Researcher: The target is a hemerythrin-like domain-containing protein from Kushneria, and the design is a 70-residue minibinder.

Target: MLKLTQLRQDHAHMARLLHVLSLQHRYLVTGERPSFRLMREACDYIMDYMNDYIVPLETLCGNRLTERGAHSGQEVCELAGEYRELRQRLRHLEDDLDNILMDAIMPMTLFGERLKAYLDAHRHVLRIEREHLFPLLDAGMDEKEYVELRDTLPLQARTQLVRLQQEYPDLYAEFRDIRPAVA

Starting binder: MSAFWTKEEFQRYALSFVRDIIENDDDEDAELLLELGDVFSELADETGAATPEIKEARRAALAKLERSAR

Backbone model:
């Protein structure tokens, strides 16, 4: 069975963004100074990545499968709906970060708990997608068809790495550059 | 976005997730890091970038987390 490579690349892109946030979360918890501006940019970019690319593409895939009479099409569309709670959590984090960046009162313990809750929620969605979405799409379409659906999206939506590079150069630098503690 | 990560970059990212677990005791995000590492490891397998080092690091990270679980 041939696995959809672009689907997995899109998820690896998200996984790297979550890694950047998890590093900031560890700094916060260990008493080191995180970059709140970097986190704010990550929340913005992830929100747009979900709204403009991931969810529309998964919905297109579900609709295509339904048009073919495949029972899996409805399940794919329902899985795309899992991102709705993540959007709400991200908006709350953005509000928290805006307060922090404006030197308003924001308890760091509360912010840390909300950041952790978001990271856990997104991990759950990634697991659901790998366990349920990936097999459904792998069985229901091939790489050419998946890429054709992606290509119906607006150009900016389907060029998310270019957008990261242009709009969030500091986040892009962190996204592309791993300075591991290992020598 | 096709070739944004080289084979070497995939390998480094796949390792970085599990190495963070190994090098940082009691990381609250260890389960997330395992999940993220598995995303990259699966793609590395598909593109021929997988290495024994990645698999061994994952085993070490899992063993650490099992020792820490209560």
């Amino acid at each position: 069975m041939l696995k959809l490579t672009q689907l997995r690349q899109d998820h690896a892109h998200m996984a790297r963004l979550l890694h950047v946030l998890s590093l900031q979360h560890r700094y916060l918890v260990t008493g080191e100074r995180p970059s709140f501006r970097l986190m704010r940019e990550a929340c913005d970019y992830i929100m747009d990545y979900m709204n403009d690319y991931i969810v529309p593409l998964e919905t297109l895939c579900g609709n295509r499968l339904t048009e073919r009479g495949a029972h899996s099409g409805q399940e794919v569309c329902e899985l795309a709906g899992e991102y709705r709670e993540l959007r709400q959590r991200l908006r709350h984090l953005e509000d928290d970060l805006d307060n922090i960046l404006m030197d308003a009162i924001m308890p760091m313990t509360l912010f840390g708990e909300r950041l952790k809750a978001y990271l856990d929620a997104h991990r759950h969605v990634l697991r659901i997608e790998r366990e349920h979405l990936f097999p459904l799409l792998d069985a229901g379409m091939d790489e050419k068809e998946y890429v054709e659906l992606r290509d119906t999206l607006p150009l900016q939506a389907r060029t998310q790495l270019v957008r990261l590079q242009q709009e969030y150069p500091d986040l892009y630098a962190e996204f592309r550059d791993i300075r591991p503690a290992v020598a | 976005m096709s070739a944004f990560w080289t084979k070497e970059e995939f390998q480094r990212y796949a390792l970085s997730f599990v190495r963070d677990i190994i090098e940082n005791d009691d990381d609250e995000d260890a389960e997330l890091l395992l999940e993220l590492g598995d995303v990259f490891s699966e793609l590395a397998d598909e593109t021929g970038a997988a290495t024994p080092e990645i698999k061994e690091a994952r085993r070490a990270a899992l063993a650490k987390l099992e020792r820490s679980a209560r």

Where do they meet?

Modeller: On a mostly helical surface, where target A12, A15, L18 and H19 lie among basic residues such as R8, R123 and R130. The binder uses its first two helices and nearby loops. Every structure and outcome here is computed, not measured. Names like A12 always mean target residues; binder residues go by position.

Researcher: Position 31 in the second helix forms a salt bridge with R123. What does E to Y there do to the interaction?

Modeller: It loosens the predicted interaction greatly, and no reliable pose emerges. Losing the charge pair probably matters. The starting design stays.

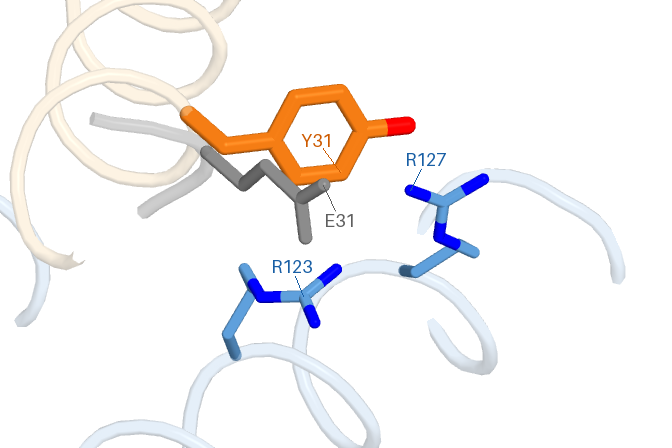
E to Y at position 31, overlaid on the earlier pose, with the old side chain gray, the new orange, and target R123 and R127 blue. The close-ups each come from a single predicted structure, whose polar contacts are dashed; only those that persist from model to model count as bonds in the text.

Researcher: Position 4 in the opening loop rests against L161. Does F to Y make the binder stickier?

Modeller: Yes, it is predicted to be stickier, and becomes the best design so far. Tyrosine touches H13, L161 and F175, and its backbone hydrogen-bonds to R176, suggesting a better-seated loop.

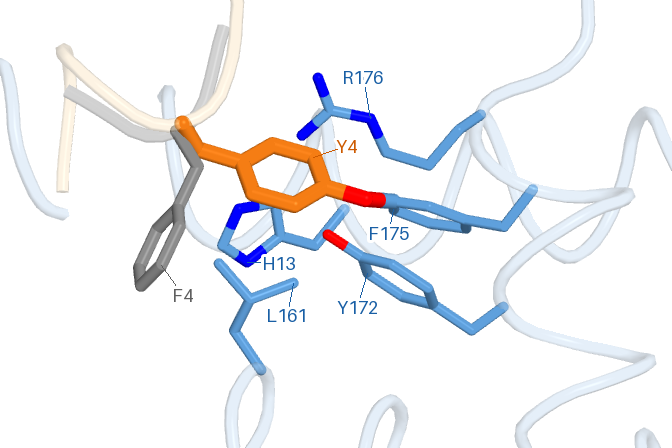
F to Y at position 4, with target H13, L161, F175 and R176.

Researcher: Position 16 in the first helix grazes H19. Does an S to K variant outperform that design?

Modeller: No, it underperforms badly in the prediction. Lysine reaches I178, the binder shifts, and position 20 loses its hydrogen bond to H19. The long, positive side chain may disturb how this helix sits.

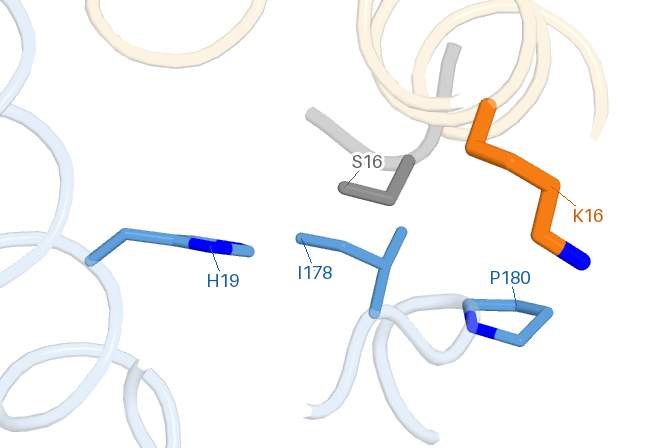
S to K at position 16, with target H19, I178 and P180.

Researcher: Position 39 in the second helix nestles against H11, A12 and A15. What does V to L do?

Modeller: It sharply loosens the modelled interaction. Leucine keeps only H11, so it may be too long for the surface over the two alanines.

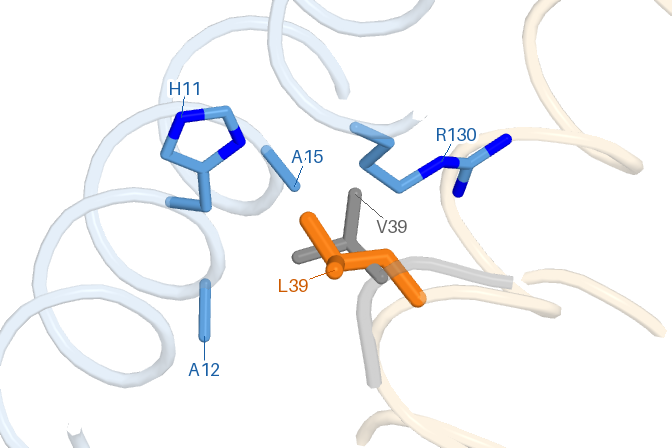
V to L at position 39, with target H11, A12 and A15.

Researcher: Take E to R at position 9, R to E at position 12 and E to R at position 46. The glutamates pair with R176 and R8 respectively, and the arginine touches I178. Stickier?

Modeller: No, far less sticky by prediction, with no dependable pose. Putting arginines opposite arginines plausibly causes repulsion, though no substitution is isolated.

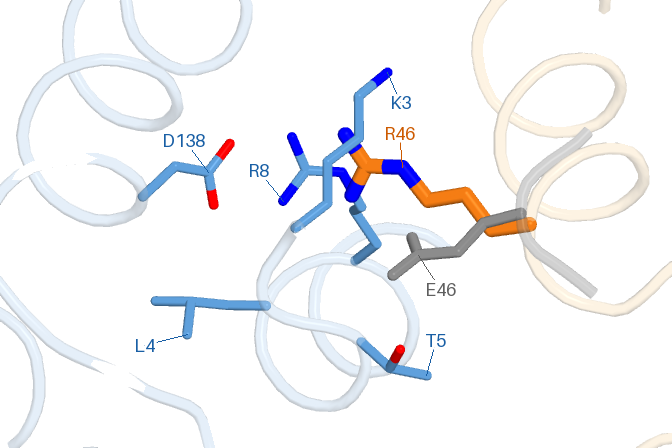
E to R at position 46, overlaid on the earlier pose near target K3, T5 and R8.

Researcher: Position 38 in the second helix just brushes R130. Does D to L outperform the best design so far?

Modeller: No, its computed binding is weaker. Leucine lies against R130, but a negative charge probably suits that neighbour better.

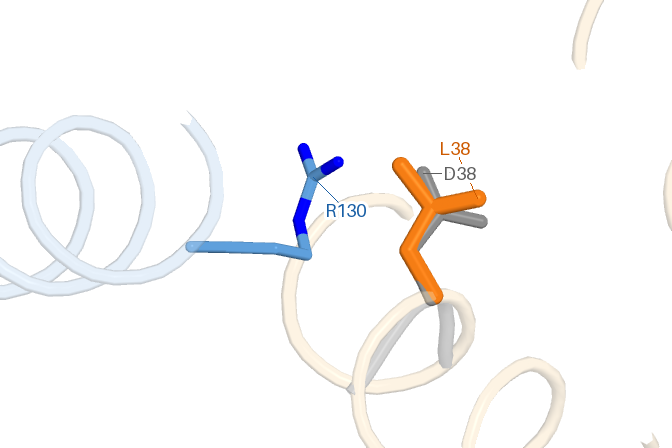
D to L at position 38, with target R130.

Researcher: Position 35 lies against R123 and R127 and pairs with R130. How does E to P affect the interaction?

Modeller: The predicted interaction is much looser, and the pose uncertain. Proline removes the charge and lacks the backbone hydrogen a helix needs, so it may also distort the second helix.

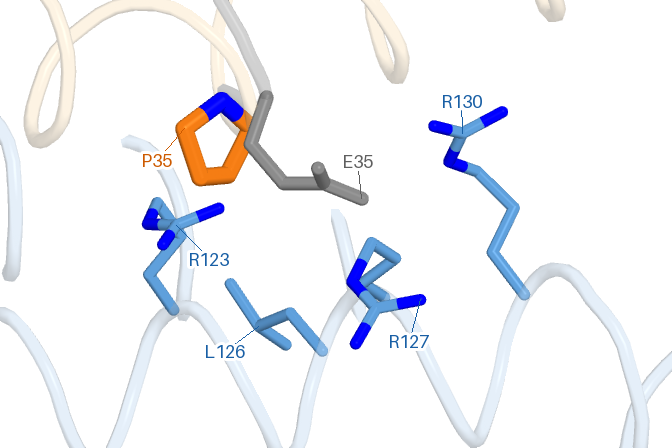
E to P at position 35, overlaid on the earlier pose near target R123, R127 and R130.

Researcher: Consider Y to I at position 4, Y to F at position 13 and L to V at position 33. The first touches H13, L161 and F175, the second hydrogen-bonds to the backbone of F175 and R176, and the third skims H19 and S22. Is this stickier?

Modeller: No, it is modelled as far less sticky. Isoleucine only grazes Q9, valine's contacts are unchanged, and phenylalanine, lacking a hydroxyl, loses the hydrogen bonds. That loss may contribute, but the effects are entangled.

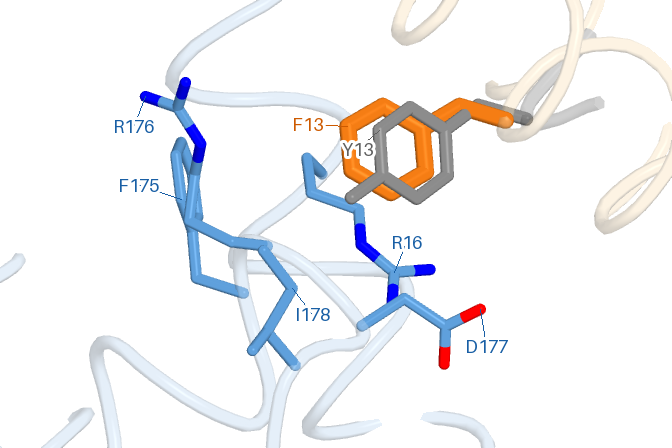
Y to F at position 13, with target R16, F175, R176 and I178.

Researcher: Loop position 5 contacts A12, R16 and F175. Does W to F outperform the best design so far?

Modeller: No, they are predicted to perform alike, so tryptophan stays. Phenylalanine keeps those contacts and adds H13; a smaller ring seems sufficient.

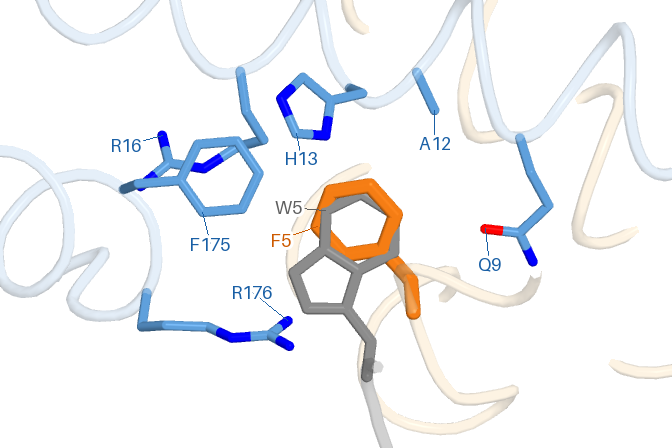
W to F at position 5, with target A12, H13, R16 and F175.

Researcher: What does Y to I at position 4 do alone, at the patch of H13, L161 and F175?

Modeller: Nothing notable; the modelled interaction holds, and tyrosine stays. Isoleucine keeps that packing and the backbone bond to R176. The ring appears dispensable, and this substitution alone doesn't explain the earlier triple's decline.

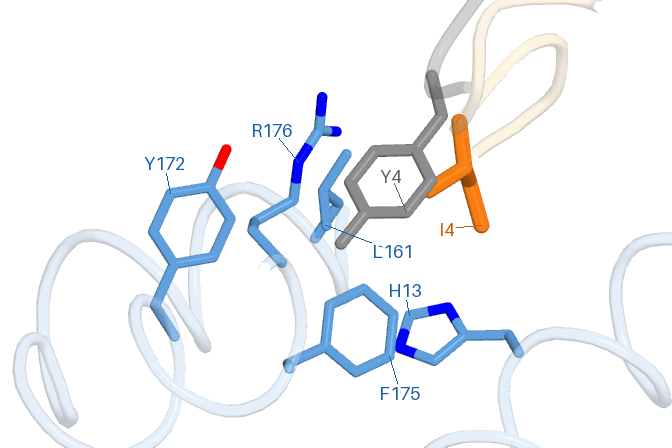
Y to I at position 4, with target H13, L161, F175 and R176.

Researcher: Take S to Y at position 2, E to Y at position 35 and D to R at position 38. Serine skims Q9, glutamate pairs with R130, and aspartate brushes it. Stickier?

Modeller: No, less sticky in the prediction. Position 2 gains R150 and L161, and position 35 hydrogen-bonds to H11, but the pose shifts. R130 loses that salt bridge and faces a positive charge, which may outweigh the gains.

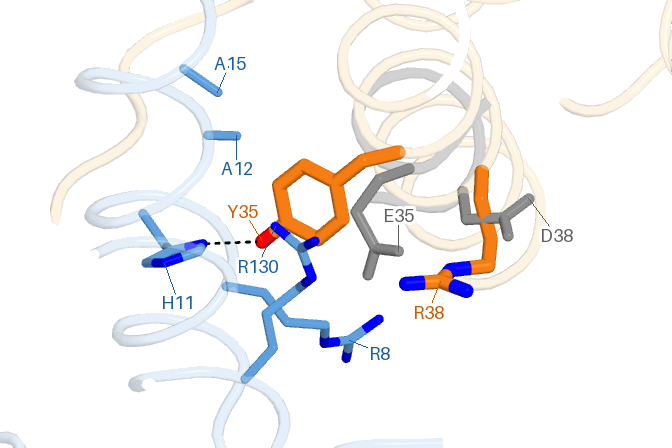
E to Y at position 35 and D to R at position 38 near target H11, A15 and R130, with the old binder overlaid on the new pose.

Researcher: Consider A to S at position 3, E to S at position 46 and L to E at position 62. Only position 46 has steady contacts, with K3 and R8. Does this variant outperform the best design so far?

Modeller: Yes, it is predicted to, and all three substitutions carry forward. Position 3 hydrogen-bonds to Q9 and position 46 to T5, while position 62 in the third helix still has no lasting contact. Small polar groups may suit these neutral partners, though the credit can't be divided.

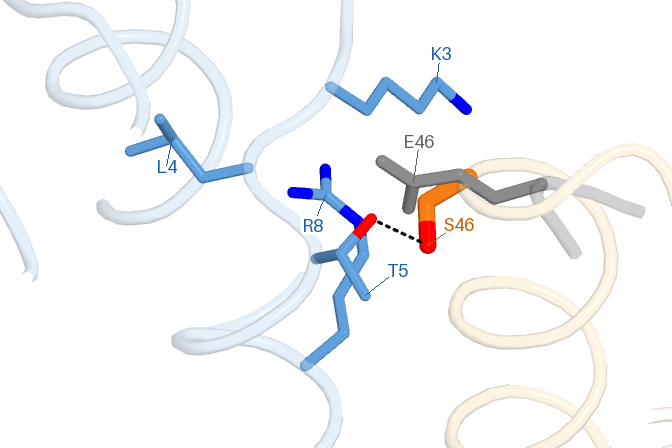
E to S at position 46, with target K3, T5 and R8.

Researcher: Position 36 in the second helix sits against A15, L18 and H19. What does L to K do?

Modeller: It loosens the computed interaction severely, leaving no trustworthy pose. Burying a charge on this largely nonpolar patch is probably costly.

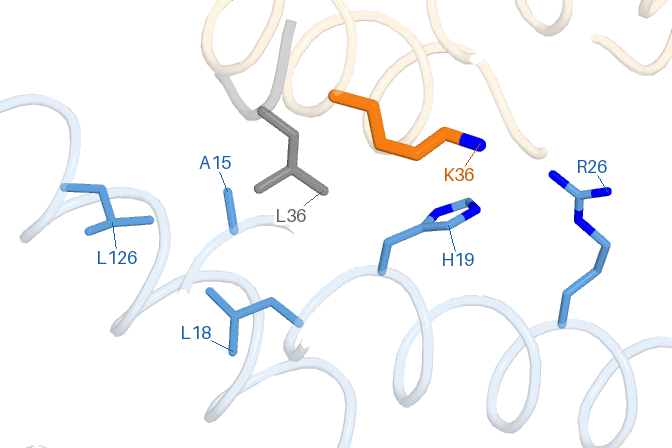
L to K at position 36, with target A15, L18 and H19.

Researcher: Take E to Y at position 23, E to W at position 42 and S to N at position 46. In order, the old residues touch V182, pair with K3 and R8, and hydrogen-bond to T5. Any stickier?

Modeller: No, expected binding is far weaker, and the placement is unresolved. Lost salt bridges or added bulk could be responsible.

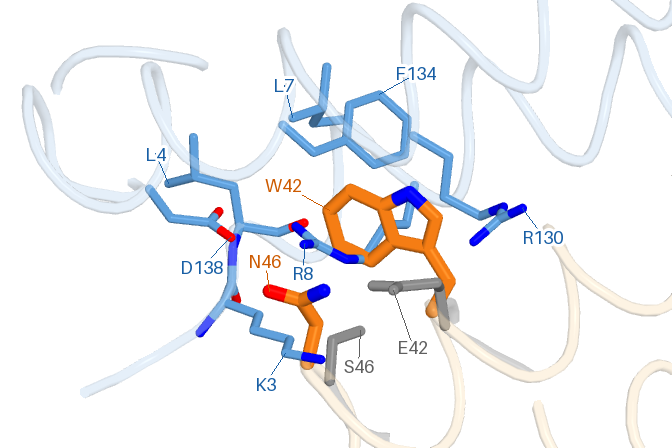
E to W at position 42 and S to N at position 46, overlaid on the earlier pose near target K3, R8 and R130.

Researcher: How about S to G at position 16, F to Y at position 40 and L to E at position 43? Serine now skims R179 and A181, phenylalanine covers A12 and A15, and leucine meets R8 and Q9. Does this beat the best design so far?

Modeller: No, it falls far short in the prediction, without a reliable pose. Glycine may destabilize the first helix, and the more polar groups may spoil the second's packing.

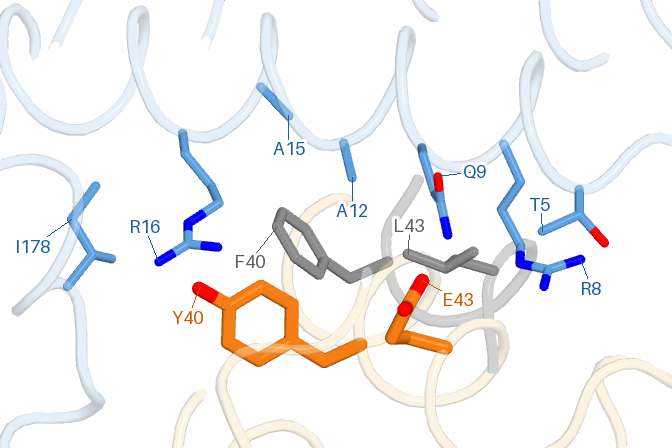
L to E at position 43 and F to Y at position 40, with target R8, Q9, A12 and A15.

Researcher: Combine S to G at position 16 with E to R at position 23, beside V182, and L to Q at position 32, against L119 and R123. What happens to the interaction?

Modeller: It is predicted to loosen. Glycine and arginine make no steady contact, while glutamine hydrogen-bonds to K116 and D120 but leaves L119. The new bonds may not repay the lost packing.

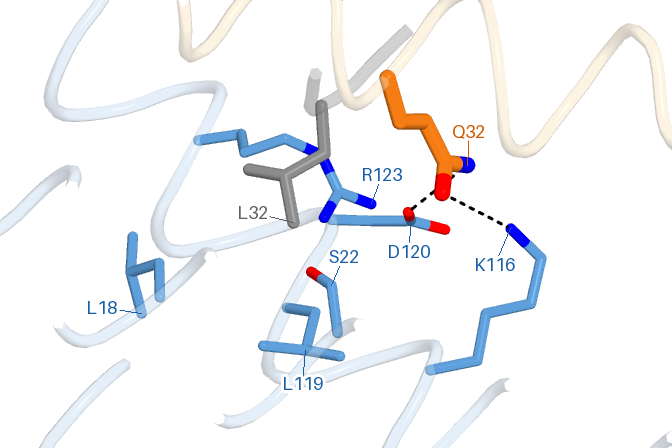
L to Q at position 32, with target K116, L119, D120 and R123.

Researcher: Take E to Y at position 35, V to M at position 39 and D to W at position 45. Glutamate pairs with R130, valine covers H11, A12 and A15, and aspartate grazes K3. Stickier?

Modeller: No, less sticky as modelled. The binder shifts, tyrosine touches R130 without a salt bridge, methionine reaches R8 and F134, and tryptophan finds no steady partner. Lost charge and extra bulk are both plausible causes.

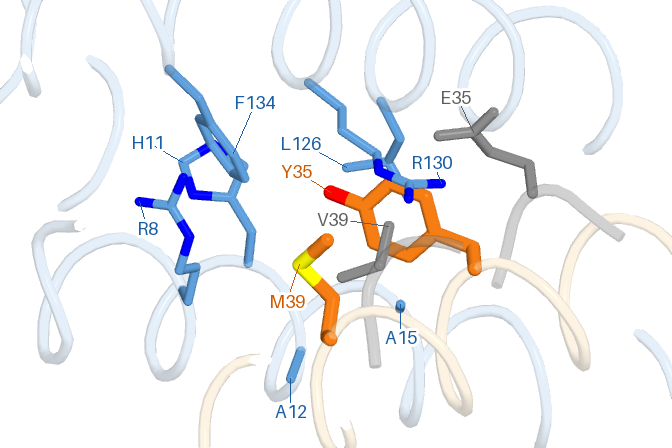
E to Y at position 35 and V to M at position 39, with target R8, A12, A15, R130 and F134.

Researcher: Consider W to F at position 5, L to F at position 36 and T to V at position 47. Tryptophan touches A12, R16 and F175, leucine covers A15, L18 and H19, and threonine brushes T5. Does this outperform the best design so far?

Modeller: Yes, predicted binding improves, and all three are kept. Position 5 adds H13 and a backbone hydrogen bond to Q9, position 36 adds L126, and valine settles against T5. The position 5 substitution changes little alone in an earlier design, so the gain may come from the others or from the combination.

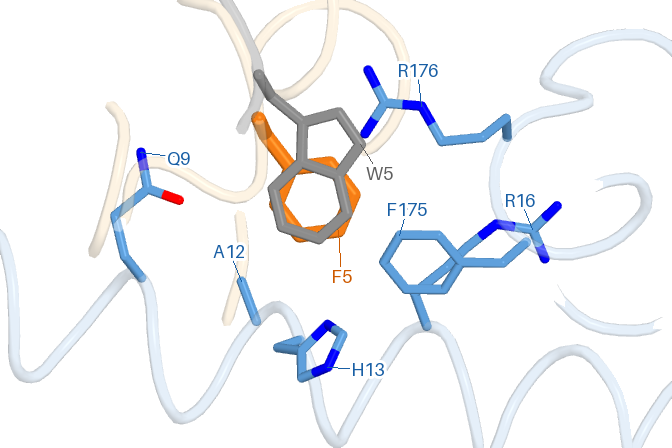
W to F at position 5, with target Q9, A12, H13, R16 and F175.

Researcher: Which design is best overall?

Modeller: That one, with a confidently modelled interface and far better predicted binding than the start. It carries serine at positions 3 and 46, tyrosine at 4, phenylalanine at 5 and 36, valine at 47 and glutamate at 62.

Its sequence: MSSYFTKEEFQRYALSFVRDIIENDDDEDAELLLEFGDVFSELADSVGAATPEIKEARRAAEAKLERSAR

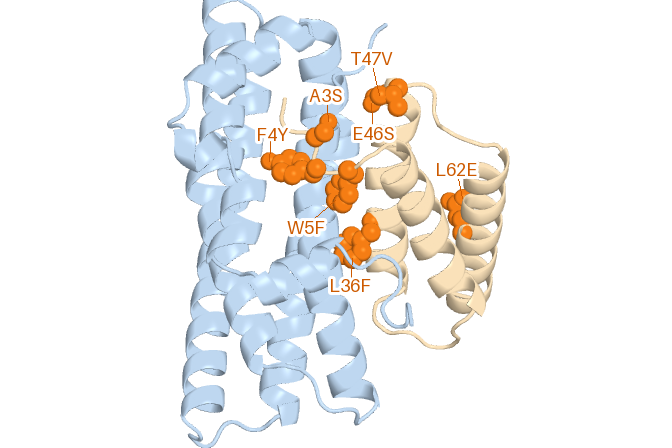
The final complex, with the target pale blue, the binder pale orange and side chains that differ from the start as orange spheres.

Researcher: What does this target want from a binder?

Modeller: The predictions favor a nonpolar helix face: compact valine at position 39, leucine or phenylalanine at 36 and, judging from combined substitutions, hydrophobic residues at 32, 40 and 43. Beside it they favor acids at 31, 35 and 38, facing R123 and R130, with acids probably also useful at 9 and 42.

The opening loop suits tyrosine or isoleucine at position 4 and an aromatic ring at 5. Less direct evidence supports tyrosine at 13 and serines at 3 and 46 for hydrogen bonding. The predictions disfavor lysine at 16 or 36, proline at 35, longer side chains at 39, and positive charges facing the target's arginines.